Interviewer: How does an antibody grip a surface where greasy side chains lie among charged groups and backbone that water can already satisfy? That is the problem at this site on DegP, the periplasmic serine endoprotease of Enterobacterales.

The target sequence is: MQAGNHKGVRVDSVKAGSAAASIGLKKGDVILGVNQQPVQNLGELRKIIDSKPPVLALNILRGDSTLYLLMQ

The starting antibody Fv is: VH: QVQLQQSGAELVRPGASVTLSCKASGYTFTDLFMHWVKQTPVHGLEWIGTIEVKDDLTAYNQKFKGKAILTAGKSSSTAYMELRSLTSEDSAVYYCTGEKGSVNYWGQGTLVTVSA VL: DVVMTQTPLSLPVSLGDQASISCRSSQSLQYSEGISLLHWYLQKPGQSPNLLIYKASNRFSGVPDRFSGSGSGTDFTLKISRVEAEDLGVYFCSQHLFQPITFGGGTKLEIK

Computed backbone of the complex, before any changes:
């Protein structure tokens, strides 16, 4: 049985010194969208990242609160 | 006891800026997401933005980008909102609300009146 | 933006009546199985809003058990089993899953 249904992509780890760490992304965050596009799974997230947009605007859920993180 | 104490009422002229403050007690301040909310009779409750205090991360309602600037003073346990280029449309009661987990507490509100 | 629609806009009651307030969202607020990021507030006359119910059905500390929240996904209900004078004011729902955070337009609970 799967633990809970979640929208988005849960961050399982963040490598120290990575771009993700530098913008403040943390373990346990759920990525709900990128550049105003909803993201339901890792494949959708990878598709957006692989298009190499000049800015990534991440809409994330941290605990029960939402934030935007900007990565260039 | 968790408390959010907001600064007093403001009477300001169009074109000016004002900074509102929200002092937290009874919390670990850096654990908070501090939201700011505008209330008017016409539009009801509108979320302005949020500051995640620990990392100084901000998110804004697009409607208020450029109007509002959120900051936090960790040593003073105080959140701040600057409202810029004030017009009569900015006259409202402004609340801070501190969220940890799924629960939140509201400040008492600050009335801002923009009058020529 | 997620639109939060409350009905009714005004709810006249007699003290002791049961009251029921509806909140509907334009998108599902379910974050996880069994969890919806929908909250209820009461703003009494002359006061700030105060949290009543969080995550659709959990009473905040100090809220009397005559208040109950139910629903999931897009349809949510706040019930007051026996209205008291201290319950009068404006009730708001809000959603915290999507930015911008949005509120319902309010339901005024008032004496007939």
């Amino acid at each position: 049985m799967q633990a809970g249904n979640h929208k988005g992509v849960r961050v399982d780890s963040v490598k120290a010194g990575s771009a993700a760490a530098s913008i403040g992304l943390k373990k346990g965050d759920v990525i709900l969208g990128v550049n105003q596009q909803p993201v339901q799974n890792l494949g959708e997230l990878r598709k957006i990242i692989d298009s190499k947009p000049p800015v990534l605007a991440l809409n994330i859920l941290r605990g029960d609160s939402t934030l935007y993180l900007l990565m260039q | 006891q968790v408390q959010l104490q907001q600064s007093g009422a403001e009477l300001v002229r169009p074109g000016a800026s004002v900074t509102l403050s929200c002092k937290a007690s009874g919390y670990t301040f850096t654990d908070l997401f501090m939201h700011w909310v505008k209330q008017t009779p016409v539009h009801g409750l509108e979320w302005i933005g949020t500051i995640e205090v620990k990392d100084d991360l901000t998110a804004y309602n697009q409607k208020f980008k450029g109007k509002a600037i959120l900051t936090a003073g960790k040593s003073s346990s105080t959140a701040y909102m600057e409202l810029r280029s004030l017009t009569s449309e900015d006259s409202a009661v402004y609340y801070c609300t501190g969220e940890k987990g799924s629960v939140n507490y509201w400040g008492q509100g600050t009335l801002v009146t923009v009058s020529a | 933006d997620v639109v939060m629609t409350q009905t009714p806009l005004s709810l006249p009651v007699s003290l002791g009546d049961q009251a029921s307030i509806s909140c509907r969202s334009s998108q599902s607020l379910q974050y996880s199985e069994g969890i919806s990021l929908l909250h209820w507030y009461l703003q009494k006359p002359g006061q700030s809003p105060n949290l009543l119910i969080y995550k659709a059905s959990n009473r905040f500390s100090g809220v009397p058990d005559r208040f109950s929240g139910s629903g999931s996904g897009t349809d949510f209900t706040l019930k007051i089993s026996r209205v008291e004078a201290e319950d009068l004011g404006v009730y708001f729902c809000s959603q915290h899953l999507f930015q911008p955070i949005t509120f319902g337009g309010g339901t005024k609970l008032e004496i007939k």

Designer: Everything said here about structure and binding comes from computed predictions, not measurements. H: and L: mark the antibody's heavy and light chains, and residues without a prefix belong to the target. Numbering is sequential along each chain.

Interviewer: The first step is H:Glu99Gln/L:Tyr31Phe/L:Leu97Tyr. What happens?

Designer: Predicted affinity is lower. The mutations remove a charge from CDR-H3 and a hydroxyl from CDR-L1, and add a ring to CDR-L3. Neither this variant nor the starting design docks reliably, so contacts cannot explain the loss.

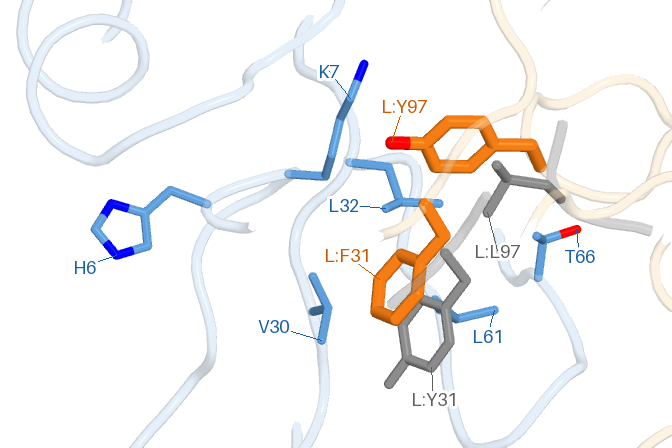
L:Tyr31Phe/L:Leu97Tyr, with old side chains in gray, new ones in orange, and target residues including His6, Lys7 and Leu32 in blue. Throughout, dashed lines are the polar contacts of just the one model drawn; the discussion ignores those that don't recur across predictions.

Interviewer: What about L:Leu97Arg alone?

Designer: It is disfavored by the calculation. A hydrophobic CDR-L3 side chain becomes long and positively charged, and the binding position stays uncertain.

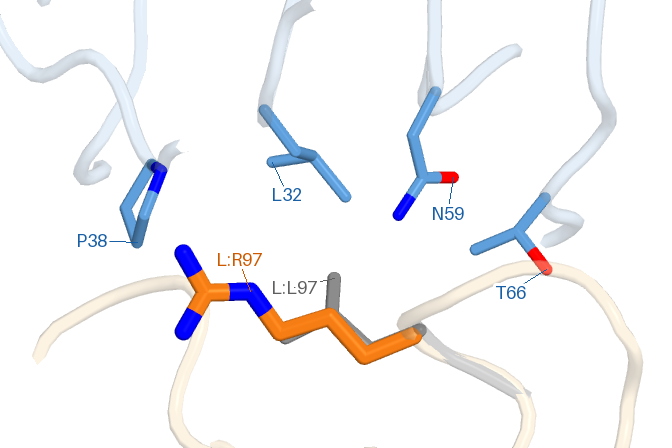
L:Leu97Arg with Leu32, Pro38, Asn59 and Thr66, the old binder overlaid on the new pose.

Interviewer: And arginine in CDR-H3, with H:Ser102Arg?

Designer: That is also predicted to diminish binding. A small hydroxyl side chain gives way to a bulky cation, with no trustworthy geometry to show what it meets.

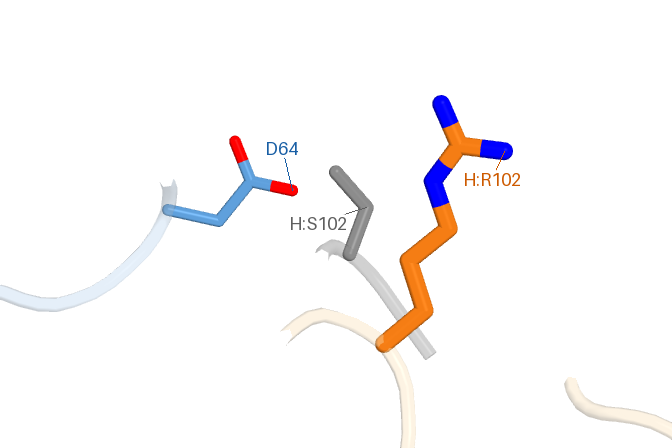
H:Ser102Arg with the target's Asp64.

Interviewer: How does H:Leu57Trp fare in CDR-H2?

Designer: The modelled interaction gets weaker. Tryptophan offers more nonpolar surface than leucine, yet the antibody still finds no settled placement.

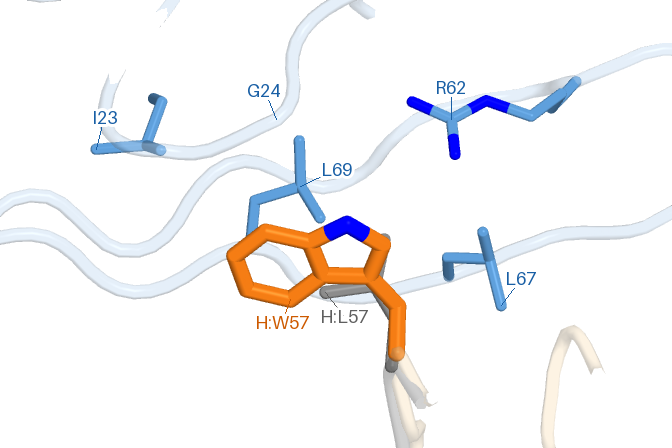
H:Leu57Trp with Ile23, Gly24, Arg62, Leu67 and Leu69.

Interviewer: What comes of H:Leu57Gln/H:Ser102His/L:Tyr31Ala?

Designer: The combination is predicted to be damaging. It makes CDR-H2 more polar, adds a ring to CDR-H3 and strips one from CDR-L1. The docking remains unresolved, and no single mutation can be blamed.

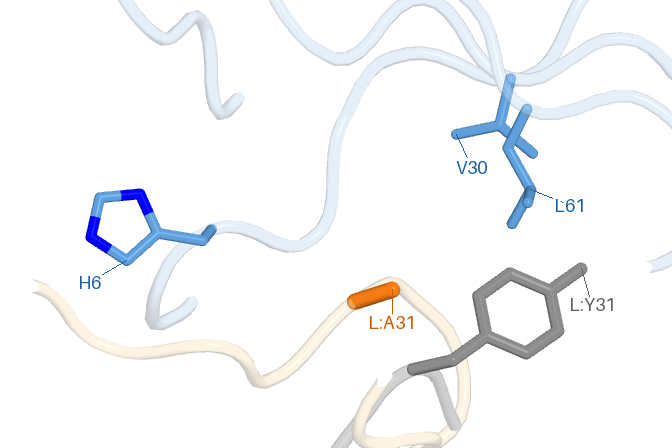
L:Tyr31Ala with His6, Val30 and Leu61.

Interviewer: And H:Phe33Trp, in CDR-H1?

Designer: Predicted affinity is lower with the larger ring, again without dependable contacts to interpret. The starting design remains the running best.

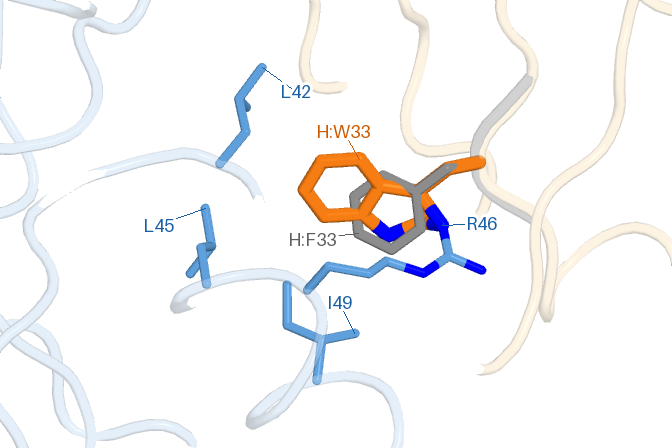
H:Phe33Trp with Leu42, Leu45, Arg46 and Ile49, the old binder overlaid on the new pose.

Interviewer: What does L:His96Arg/L:Phe98Trp/L:Gln99His do in CDR-L3?

Designer: It is predicted to boost binding and becomes the running best. A well-defined complex now appears. L:Arg96 hydrogen-bonds with Thr66 and L:His99 with Asn59, both bonds involving backbone. L:His99 also rests against Tyr68, while L:Trp98 covers Leu32 and Pro38. The broad indole plausibly suits that nonpolar patch while the hydrogen bonds align the loop with the target's strands. The three mutations arrive together, so the credit belongs to the set.

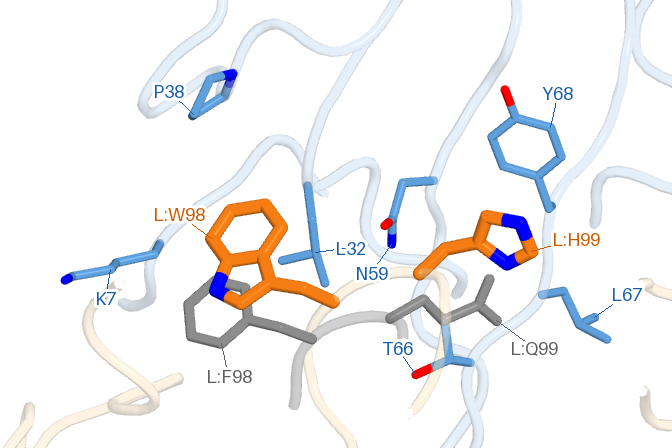
L:Phe98Trp/L:Gln99His with Leu32, Pro38, Asn59 and Tyr68.

Interviewer: From that design, what about H:Glu99Ser/L:Lys55Met/L:Arg96Asp?

Designer: The modelled interaction gets far weaker. Beforehand, H:Glu99 hydrogen-bonds to Ser65, L:Lys55 in CDR-L2 forms a salt bridge with Asp64, and L:Arg96 bonds with Thr66. Afterwards there is no reliable docking. Removing two positive charges and placing a carboxylate in this region may suit the acidic Asp64 poorly, though losing the glutamate could matter too.

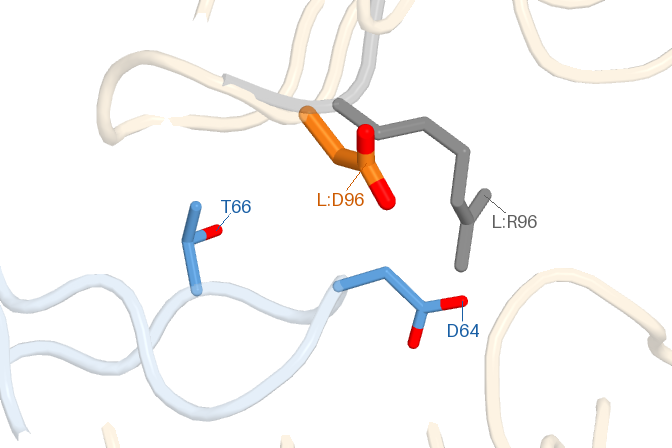
L:Arg96Asp with Asp64 and Thr66.

Interviewer: How is H:Phe33Tyr received?

Designer: It is predicted to be tolerated, without a gain, so phenylalanine stays. Either ring lies against Ser65 and Leu67, and the added hydroxyl appears to contribute little.

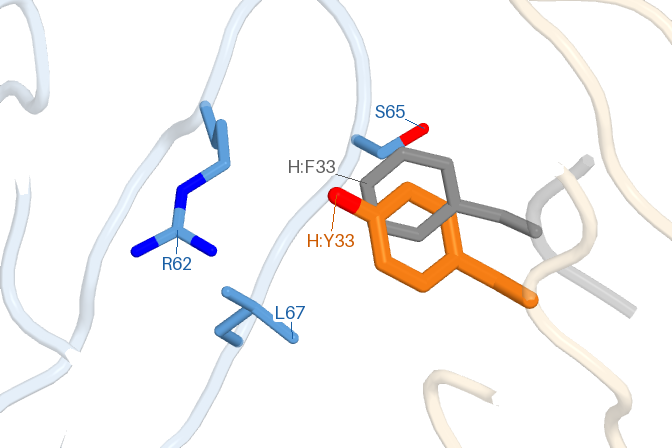
H:Phe33Tyr with Arg62, Ser65 and Leu67.

Interviewer: And the step H:Phe33Asn/H:Gly101His/L:Tyr31Ala?

Designer: Predicted affinity is about the same, and the running best stands. H:Asn33 only grazes the strand that phenylalanine covers, and H:His101 in CDR-H3 makes little more contact than glycine. L:Ala31 keeps Leu61 but loses tyrosine's contact with His6 and its main-chain hydrogen bond with Lys7. Meanwhile H:Ser102 gains a hydrogen bond to the Asp64 backbone, which may offset those losses.

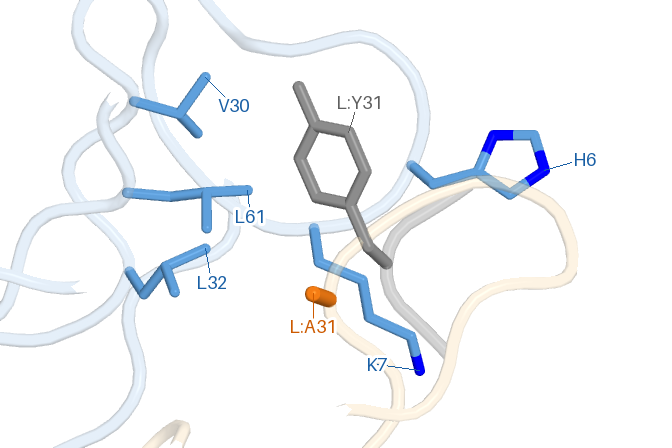
L:Tyr31Ala with His6, Lys7 and Leu61.

Interviewer: What does L:Tyr31Phe do by itself?

Designer: It is predicted to diminish binding. Tyrosine sits against His6 and Leu61 and bonds backbone to backbone with Lys7, whereas with phenylalanine the whole placement becomes uncertain. None of those contacts obviously needs the hydroxyl, and alanine is tolerated in the previous combination, so the cause is unclear.

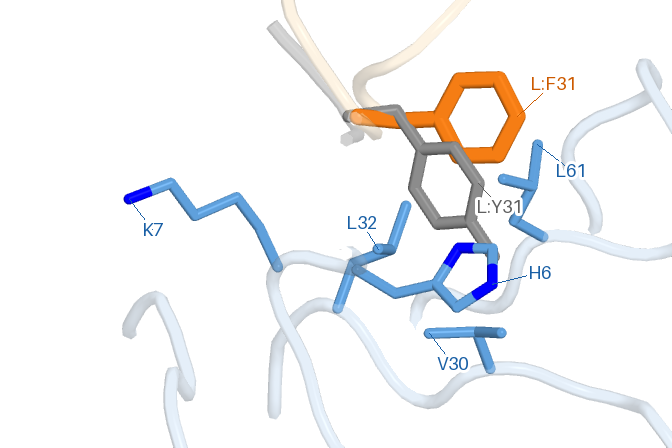
L:Tyr31Phe with His6, Lys7, Val30, Leu32 and Leu61.

Interviewer: What about H:Ala59Trp, in CDR-H2?

Designer: Predicted affinity is much higher, making this the running best. Alanine scarcely reaches Tyr68, while tryptophan lies against both Leu67 and Tyr68. The indole probably fills space that a methyl group leaves open, shielding nonpolar strand surface from water. This single mutation earns the gain even though the salt bridge between H:Glu52 and Arg62 disappears.

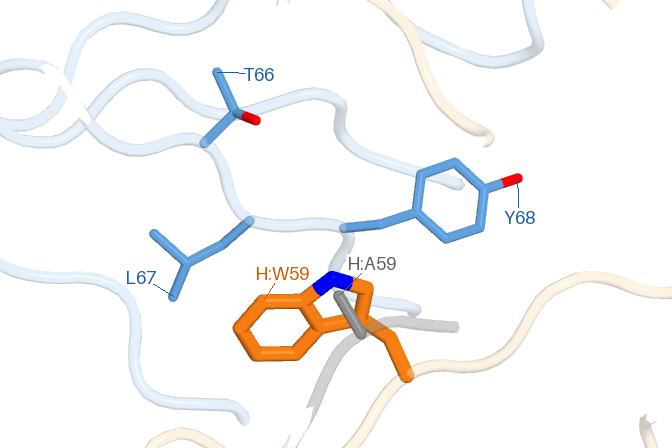
H:Ala59Trp with Thr66, Leu67 and Tyr68.

Interviewer: In the same loop, how does H:Asp55Gly fare?

Designer: The modelled interaction is essentially unchanged, so aspartate stays. Glycine gives up the salt bridge with Lys26 and makes no lasting contact. Elsewhere, H:Glu52 regains Arg62 and L:Tyr31 loses its backbone bond with Lys7. One ion pair may compensate for another, or the Lys26 bridge may be worth little, as is common when water competes for charges.

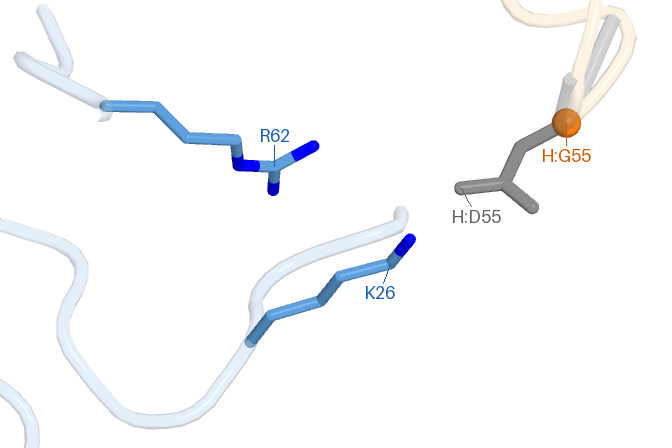
H:Asp55Gly with Lys26 and Arg62.

Interviewer: What follows from H:Phe33Asn/H:Leu57Ile/L:Ser32Asp?

Designer: The set is predicted to be tolerated, but brings no gain and is not kept. H:Phe33's packing against Ser65 and Leu67, H:Leu57's against Gly24, and L:Ser32's against His6 all give way to glancing contacts. That suggests these particular contacts bear little of the load.

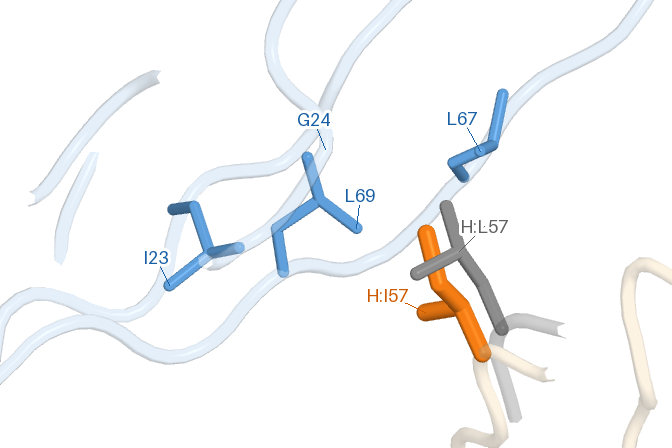
H:Leu57Ile with Ile23, Gly24, Leu67 and Leu69.

Interviewer: And L:Leu37Phe, in CDR-L1?

Designer: It is favored by the calculation and joins the running best. Leucine only brushes Asp64 and Thr66, whereas phenylalanine settles against Leu61 and Asp64. In the same loop, L:Tyr31 gains a hydrogen bond to His6 and packing against Lys7 and Leu32. The longer, flat side chain seems both to close a gap and to seat the loop more snugly.

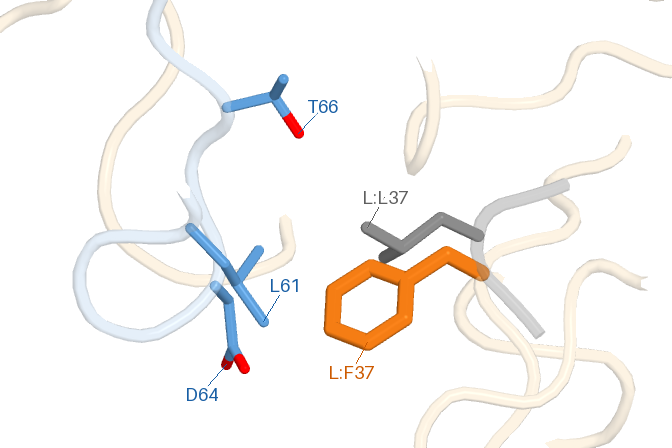
L:Leu37Phe with Leu61, Asp64 and Thr66.

Interviewer: What does H:Gly101Ala/H:Ser102Ala/L:His99Arg do?

Designer: It is predicted to be severely damaging. H:Ala101 stays as marginal as glycine, and H:Ala102 still touches Asp64 but loses serine's hydrogen bond to it. L:Arg99 keeps Tyr68 but exchanges histidine's bond with Asn59 for bonds to Thr66. Elsewhere, L:Phe37 loses Asp64 and L:Leu97 loses Lys7 and Leu32, although L:Trp98 gains Asn59 and H:Glu52 regains Arg62. The original hydrogen bonds may hold the surrounding packing in place, but the mutations' effects cannot be separated.

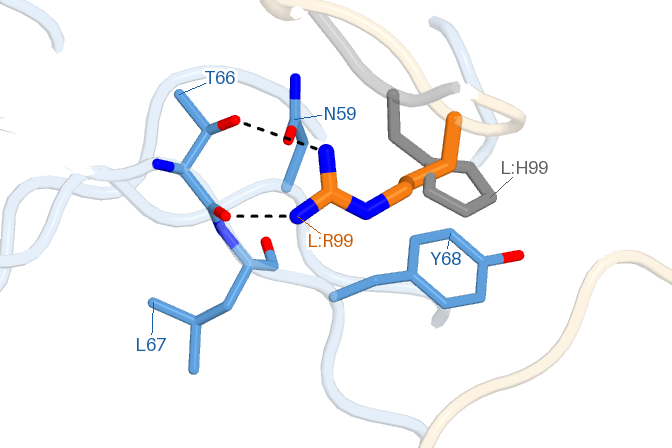
L:His99Arg with Asn59, Thr66, Leu67 and Tyr68.

Interviewer: How about H:Leu57Phe?

Designer: Predicted affinity is far lower. Leucine now just skims Ile23, Gly24 and Leu69, while phenylalanine presses against Gly24. The H:Glu52 bridge to Arg62 returns, but H:Ser102 loses its packing with Asp64, L:Tyr31 its hydrogen bond to His6, and L:Leu97 its contact with Lys7. A rigid ring here may shift the antibody enough to loosen distant contacts.

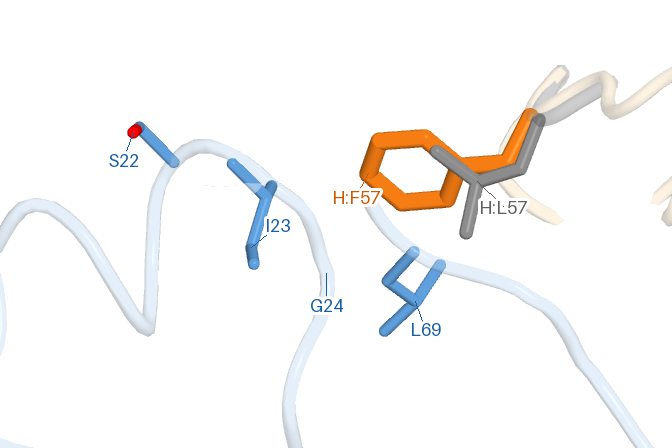
H:Leu57Phe with Ser22, Ile23, Gly24 and Leu69.

Interviewer: And L:Tyr31Phe on the current running best?

Designer: Predicted affinity holds about level, so tyrosine stays. Phenylalanine loses the hydrogen bond to His6 but keeps the ring's packing and the backbone bond with Lys7. It also reaches Val30, and L:Leu97 gains a backbone hydrogen bond with Thr66. The same mutation is disfavored before H:Trp59 and L:Phe37 are present, so their added packing may make the interface more forgiving.

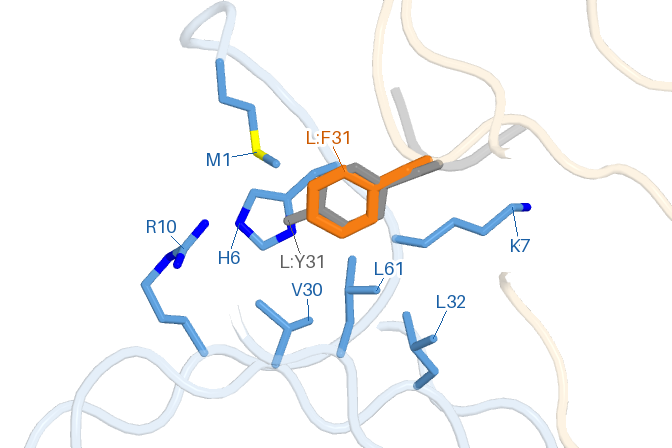
L:Tyr31Phe with His6, Lys7, Val30, Leu32 and Leu61.

Interviewer: Which design is best overall?

Designer: The one carrying H:Ala59Trp/L:Leu37Phe/L:His96Arg/L:Phe98Trp/L:Gln99His. Its predicted affinity is far higher than the starting design's, and its interface is modelled with confidence.

Its sequence is: VH: QVQLQQSGAELVRPGASVTLSCKASGYTFTDLFMHWVKQTPVHGLEWIGTIEVKDDLTWYNQKFKGKAILTAGKSSSTAYMELRSLTSEDSAVYYCTGEKGSVNYWGQGTLVTVSA VL: DVVMTQTPLSLPVSLGDQASISCRSSQSLQYSEGISFLHWYLQKPGQSPNLLIYKASNRFSGVPDRFSGSGSGTDFTLKISRVEAEDLGVYFCSQRLWHPITFGGGTKLEIK

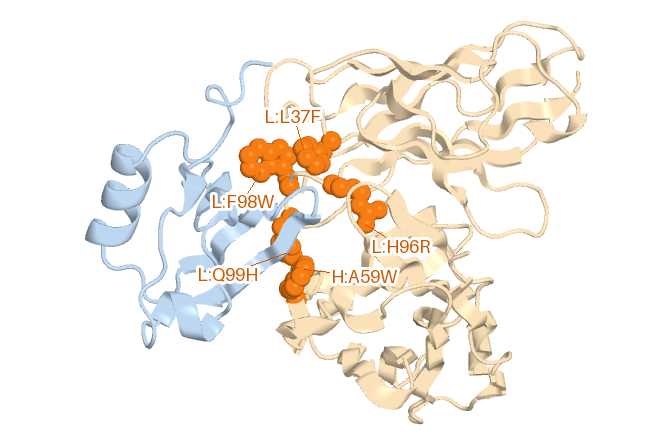
The whole final complex, with the target pale blue, the binder pale orange, and side chains that differ from the start as orange spheres.

Interviewer: So what does this target want from a binder?

Designer: The predictions favor aromatic side chains over its nonpolar strand surface: H:Trp59 on Leu67 and Tyr68, L:Phe37 on Leu61, and L:Trp98 on Leu32 and the nearby Pro38. The first two are supported by single mutations, the third only alongside L:Arg96 and L:His99. Once these are present, either tyrosine or phenylalanine serves at L:31.

They also favor keeping the polar contacts around that packing. CDR-L3 makes backbone hydrogen bonds with Asn59 and Thr66, the positive L:Lys55 and small H:Ser102 meet Asp64, and H:Glu99 meets Ser65. Combinations that disturb these groups are strongly disfavored, whereas H:Phe33 and H:Asp55 tolerate some substitution.

The calculations argue against aromatic bulk at H:57, and against sacrificing packing for the salt bridge to Arg62. A larger side chain is predicted to help where it reaches uncovered nonpolar surface while leaving the other loops seated.